The nanobody covered a patch of bacterial phosphoribosyl-AMP cyclohydrolase made up of the end of a helix, the loop after it, a neighbouring strand and the N-terminus.

Target: MRPDFERNGGLIRVIAQDAVTYEVLMDAFMSEEAFDETMRTGRVVYYSRSRMRIWRKGEESGHVQLVRSIRINCNRDALLILVEQVGLAACHDGYRSCYYREITDDGWKVISERVFDPQVVYGKKGT

Starting nanobody: DVQLQASGGGSVQAGGSLRLSCVASQNLDEFRTVGWYRQVPGSQRERVALILVDYPDYAGSVEGRFTISRDNAKNSIYLQMNNLKPEDSAVYYCRAADDNEYWGQGTQVTVSS

Folding the sequences together gives this model.
């Protein structure tokens, strides 16, 4: 059964969750084209609303998300995808999860450690 | 190198059934996505059915009539085709993919009125 892309203007929400630890890594959107490419390749493909285009997460860095399981919600307008996150981090900021801040009595606190330094991975600038 | 051997094609009257099989030379569990495509002469290959891990997806024209399955113990991908129509006539190719993709040699399905 296919997701219902017509319900929300051609997009569905996707939650990526670590297949081993069950940590929620990130959420984003998927167009029907992105879903079809995910089915064809076994790598999660998103749709970037800000750039209005297909987003092949990890295409440049190698930090792809390999599909291990797919679940659909009751309205068929969201997917929960259990993934193997290559490269240890789902977040471009170097955290395992994009949900690395927690609200406390003292405000927002960073609650996890960076697993790579973006400067080291992306930015040997001028070399 | 991975080899895929497709079989089970043949001739059948409309309304009939066929079961296609595709045997891989290596463990199928190394491939996250497997499936069947078909091609009519003069056209591009079109998706018929895919399985991503345990999630099957079908072309609209075959949904409800075709069932894809995989049996990792037998290194095999199957396509059960029921209520066949003349427009289902094509060469059917199995595919298995992870980082690389591999194709079978094809098996001809011919459905007569």
């Amino acid at each position: 059964m296919r997701p219902d892309f017509e319900r929300n203007g051609g997009l569905i929400r996707v939650i990526a969750q670590d297949a081993v630890t069950y940590e929620v890594l990130m959420d984003a959107f998927m167009s029907e084209e992105a879903f079809d490419e995910t089915m064809r390749t076994g790598r999660v493909v998103y749709y970037s609303r800000s750039r209005m285009r297909i987003w092949r997460k990890g295409e440049e860095s190698g930090h792809v998300q390999l599909v291990r399981s797919i679940r659909i919600n009751c309205n068929r307008d969201a997917l929960l995808i259990l993934v193997e996150q290559v490269g240890l981090a789902a977040c471009h900021d170097g955290y395992r999860s994009c949900y690395y801040r927690e609200i406390t009595d003292d405000g927002w606190k960073v609650i996890s450690e960076r697993v790579f330094d973006p400067q080291v991975v992306y930015g040997k600038k001028g070399t | 190198d991975v080899q895929l051997q497709a079989s089970g094609g043949g001739s059948v009257q409309a309304g009939g059934s066929l079961r296609l099989s595709c045997v891989a030379s290596q463990n199928l569990d190394e491939f996250r996505t497997v499936g069947w495509y078909r091609q009519v002469p003069g056209s591009q290959r079109e998706r018929v059915a895919l399985i991503l891990v345990d999630y099957p997806d079908y072309a609209g024209s075959v949904e409800g009539r075709f069932t894809i399955s995989r049996d990792n113990a037998k290194n095999s991908i199957y396509l059960q085709m029921n209520n066949l129509k003349p427009e289902d006539s094509a060469v059917y190719y199995c595919r298995a993919a992870d980082d690389n993709e591999y194709w079978g040699q094809g098996t001809q399905v011919t459905v007569s009125s």

On the target, F35 to T41 lay in the helix, G42 and R43 in the loop, and L66 to I70 in the strand. Numbering is sequential along each chain, without an antibody scheme. All structures were computed, and each effect on binding reflects a prediction model's judgement of the interface rather than a measurement.

## Step 1: L52H+V53Y

L52H+V53Y gave far lower predicted affinity than the starting design. In CDR2, L52 had nestled among target T38, M39, V67 and I70, with V53 against V67 and R68. The variant could not be placed reliably, perhaps because polar histidine or bulky tyrosine fitted this largely hydrophobic spot poorly.

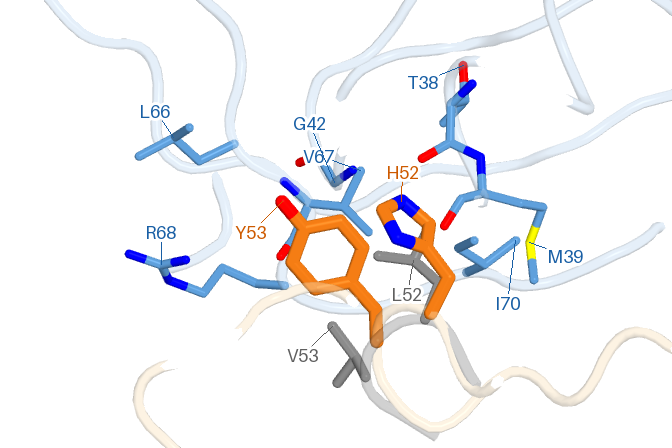
L52H+V53Y near target M39, V67 and R68, with old side chains gray, new ones orange and target residues blue. Here and below, any dashes link polar atoms that lie close in one sampled model; only those that persist from model to model count as bonds in the text.

## Step 2: T33A+V53L

T33A+V53L was predicted to destabilize the complex greatly. T33, in CDR1, had hydrogen-bonded to the backbone of target M39 and touched R40 and T41. Alanine lacks a hydroxyl, and leucine may have crowded the strand, but no dependable structure emerged to check either idea.

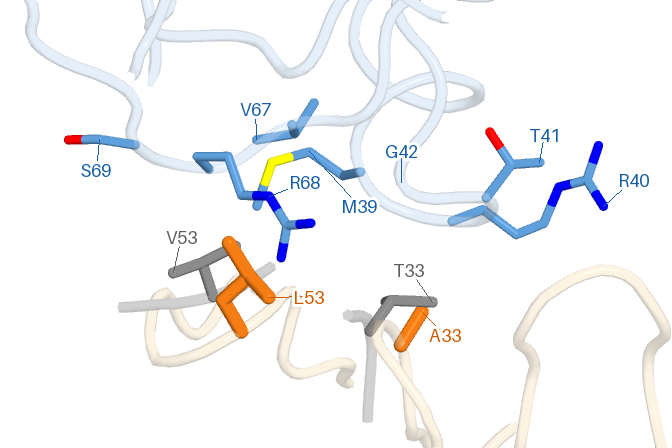
T33A+V53L beside target M39, R40, V67 and R68.

## Step 3: L50I+D57W

With L50I+D57W, predicted affinity fell steeply. In CDR2, L50 had rested on target M39, while D57 formed a salt bridge with target R2. The new binding mode was uncertain, though losing that charge pair seems more disruptive than exchanging similar hydrophobic residues.

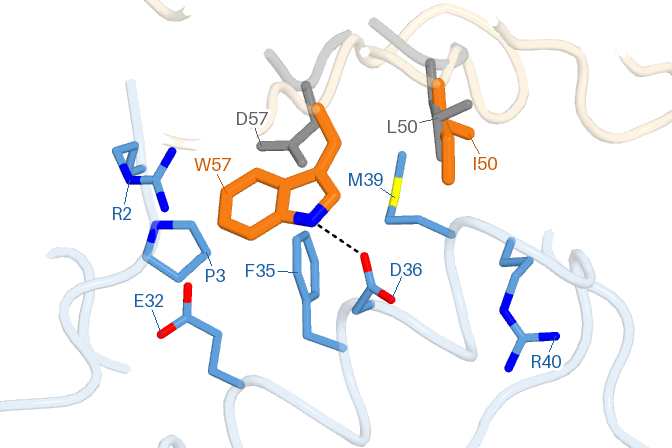
L50I+D57W near target R2, D36 and M39.

## Step 4: V53A+D54N

V53A+D54N raised predicted affinity and became the running best. A53 only grazed target V67, R68 and S69, and N54, like the aspartate before it, had no consistent partner. Binder R32 gained a hydrogen bond to the backbone of target T41 and now lay near R43 instead of R68. A smaller residue at 53 may have let the loops settle, although neither edit was tested alone.

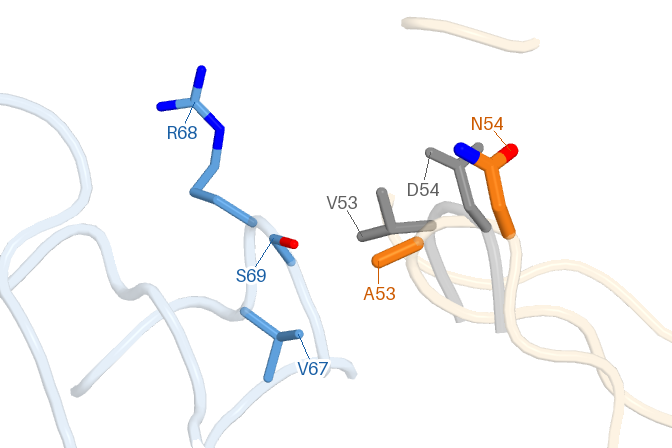
V53A+D54N beside target V67, R68 and S69.

## Step 5: T33A+L52Y

T33A+L52Y left predicted affinity far below the running best, with no trustworthy placement. Alanine again removed the hydroxyl facing the target helix, and tyrosine may have been too large for the hollow that L52 filled, which now included target G42.

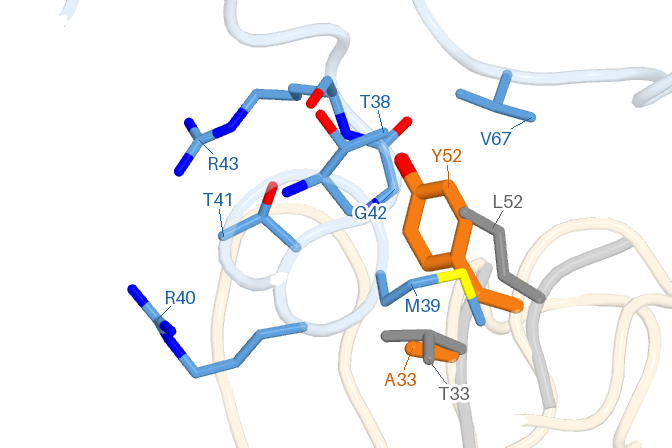
T33A+L52Y near target T38, M39, R40 and V67.

## Step 6: T33L+L52T

T33L+L52T was also predicted to be strongly destabilizing, and its contacts could not be resolved. The swap put a hydrophobic side chain where threonine had bonded to the target backbone, and a shorter, polar one where leucine had reached M39 and V67. Both were plausible mismatches.

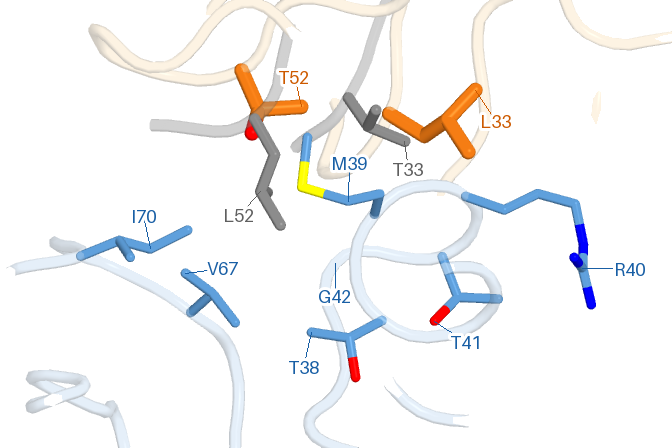
T33L+L52T beside target M39, R40, V67 and I70.

## Step 7: L52N+R95K

Predicted affinity was much lower for L52N+R95K, which found no convincing position on the target. Asparagine is close to leucine in size but costly to bury without polar partners. In CDR3, R95 had hydrogen-bonded to the backbone of target R40; lysine keeps the charge but may lack the reach.

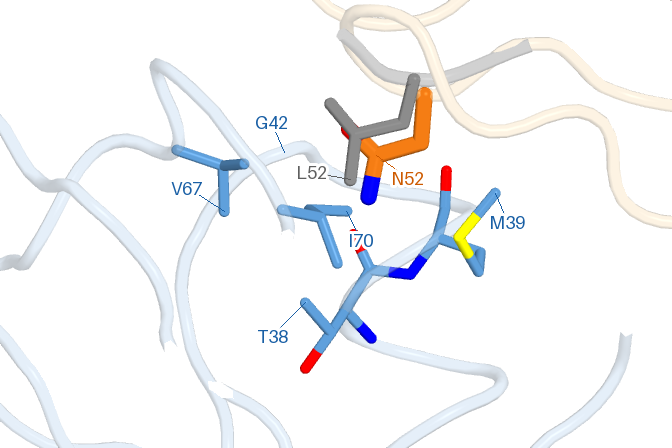
L52N among target T38, M39, V67 and I70.

## Step 8: R32T+L50I

R32T+L50I sharply lowered predicted affinity. R32, in CDR1, had bonded to the backbone of target T41 and lain across G42 and L66, a span that threonine probably could not cover. Without a reliable structure, the part played by I50 near target M39 remained unclear.

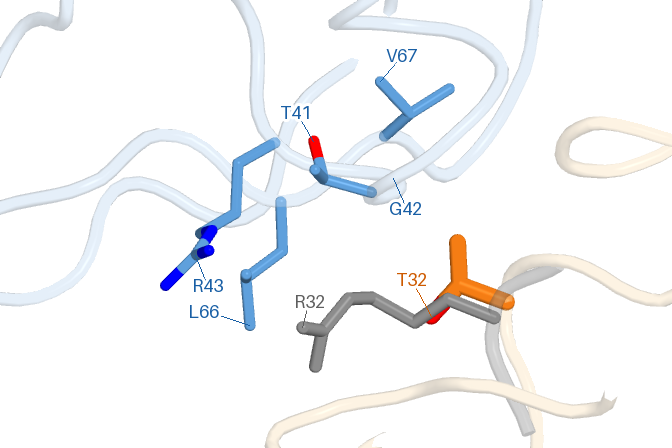
R32T near target T41, G42 and L66.

## Step 9: Y55S+D57W

The model predicted a far less stable complex for Y55S+D57W and could not settle on an arrangement. Y55, in CDR2, had hydrogen-bonded to the backbone of target M1 and leaned on F35 and I70. Serine is probably too short for that, and tryptophan cannot replace the salt bridge to target R2.

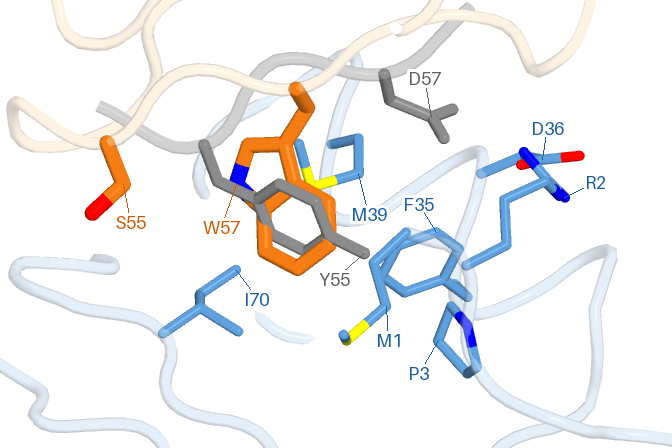
Y55S+D57W beside target M1, R2, F35 and I70.

## Step 10: R32H+Y55M

R32H+Y55M lowered predicted affinity, though less drastically. H32 merely brushed target T41, G42 and L66. M55 sat against target F35, M39 and I70, while binder D57 lost contact with F35. Neither new residue kept its predecessor's backbone hydrogen bond, suggesting that hydrophobic contact alone was not enough.

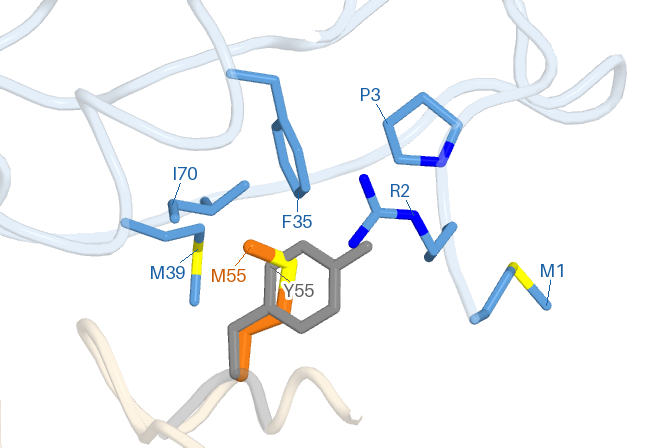
Y55M near target M1, F35, M39 and I70.

## Step 11: L50D+L52I

L50D+L52I was predicted to destabilize the complex severely, leaving its geometry in doubt. Both leucines had touched target M39. Aspartate brought a charge to that nonpolar contact, and isoleucine, branching nearer the backbone, may have fitted differently at 52.

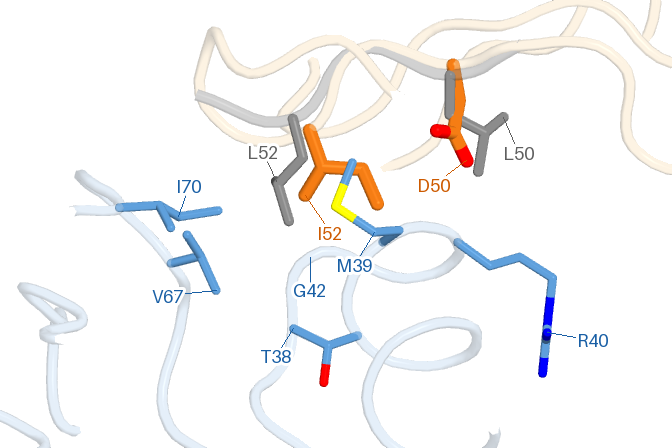
L50D+L52I around target T38, M39 and V67.

## Step 12: P56I+A97G

Predicted affinity was higher with P56I+A97G, making it the running best. I56 lightly touched target M1, where proline had made no lasting contact, and G97 gave up alanine's faint contact with target R40.

Larger changes lay elsewhere. Binder N54 gained a hydrogen bond to target S69, and A53 settled against R68. Binder T33 moved its backbone bond from target M39 to R40 and lost contact with T41. Removing proline and adding glycine both free the backbone, so the benefit may have come from loop adjustment.

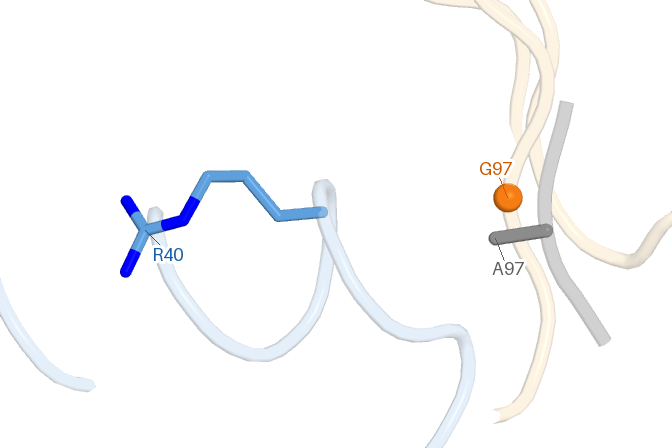
A97G beside target R40.

## Step 13: Y55Q+I56Y

Y55Q+I56Y produced a large drop in predicted affinity and no credible docking. Glutamine can form hydrogen bonds but lacks the ring that had lain on target F35, M39 and I70. Tyrosine at 56, where isoleucine had only skimmed M1, evidently did not compensate.

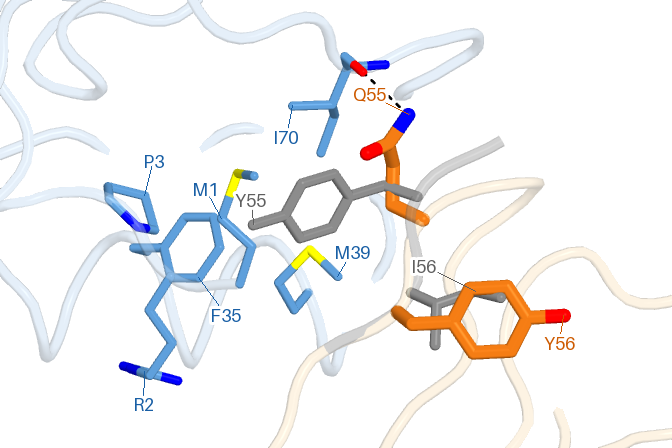
Y55Q+I56Y near target M1, F35, M39 and I70.

## Step 14: T33W+L52G

For T33W+L52G, predicted affinity was far lower and the orientation undetermined. Tryptophan may have crowded the helix where T33 had bonded to the backbone of target R40, while glycine removed the side chain that had filled the space between M39 and V67.

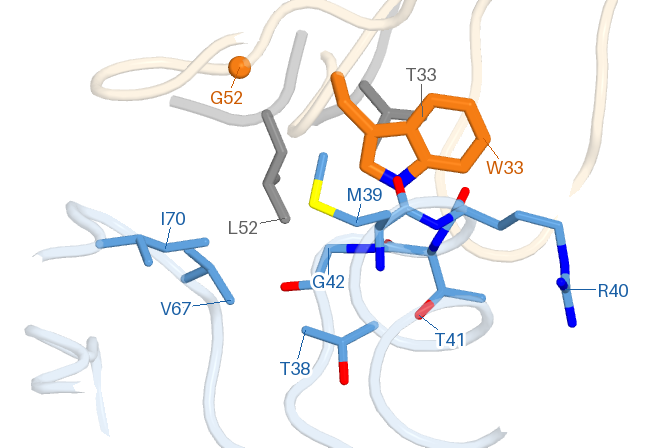
T33W+L52G near target M39, R40 and V67.

## Step 15: L50I+D98G

L50I+D98G was predicted to stabilize the complex and became the running best. I50 kept leucine's contact with target M39. In CDR3, D98 had grazed target T41, and G98 grazed both R40 and T41. Binder T33 returned its hydrogen bond from the R40 backbone to M39. These small shifts did not clearly explain the gain. Since I50 was tolerated here, the losses in steps 3 and 8 more likely came from D57W and R32T, although the surrounding sequence differed.

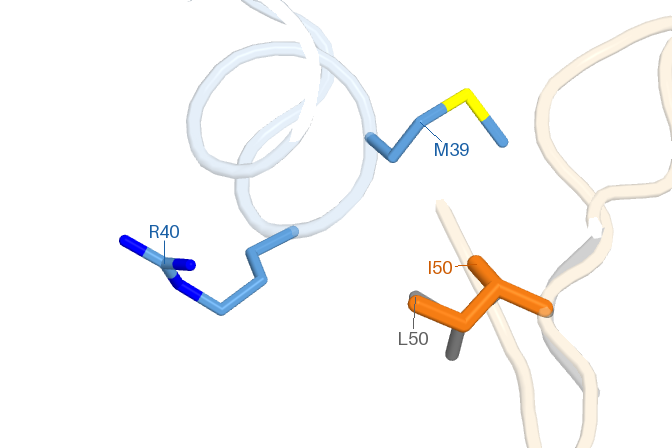
L50I beside target M39 and R40.

## Step 16: L52Q+D57N

L52Q+D57N made the predicted complex much less stable, with no clear binding mode. Glutamine put a polar group in leucine's place beside target M39 and V67. Asparagine preserved the size of D57 but removed the charge that had paired with target R2.

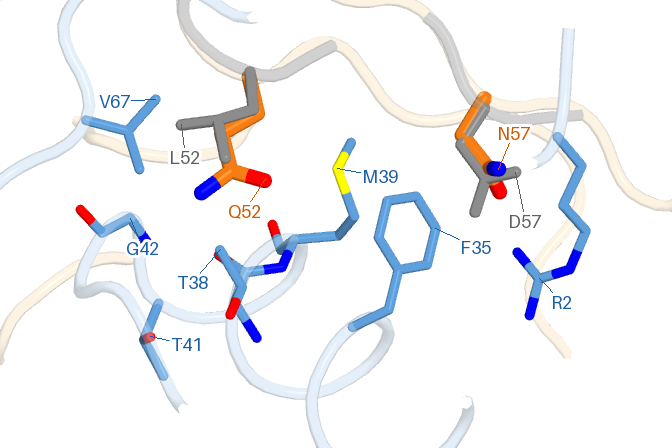
L52Q+D57N near target R2, F35, M39 and V67.

## What this target wants

The best design came from step 15 and carried L50I+V53A+D54N+P56I+A97G+D98G. Its modelled interface was confident, and its predicted affinity far exceeded that of the start.

Final nanobody: DVQLQASGGGSVQAGGSLRLSCVASQNLDEFRTVGWYRQVPGSQRERVAIILANYIDYAGSVEGRFTISRDNAKNSIYLQMNNLKPEDSAVYYCRAGGDNEYWGQGTQVTVSS

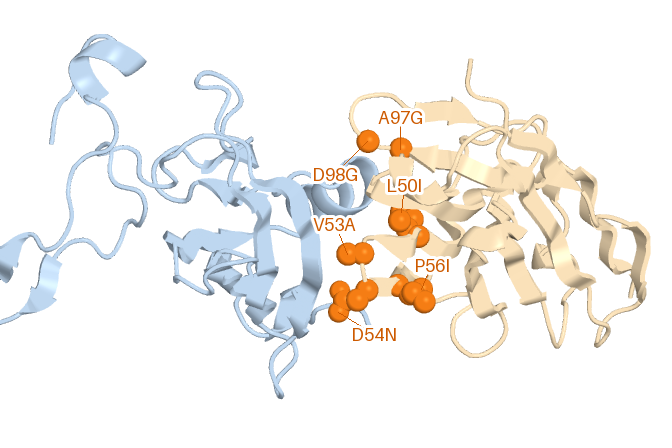
The final complex, with the target pale blue, the binder pale orange and side chains that differ from the start as orange spheres.

The predictions favor a hydrophobic centre around target M39: leucine at binder position 52 reaching to V67, isoleucine or leucine at 50, and tyrosine at 55 covering F35 and I70 while bonding to the M1 backbone. Around it, they favor keeping binder R32, T33 and R95, which hydrogen-bonded to the backbone of target T41, M39 and R40, respectively. Binder D57 and D99, the latter never edited, supplied salt bridges to target R2 and R43.

Along the strand, the predictions favor small alanine at 53 and asparagine at 54, which ended up bonded to target S69 and the I70 backbone. Isoleucine at 56 and glycines at 97 and 98 also accompanied gains, possibly through loop shape. Because all edits came in pairs, these individual preferences remain inferences. The predictions argue against bulk at 33 or 53, charge at 50, replacing L52 or Y55, and giving up the negative charge at 57.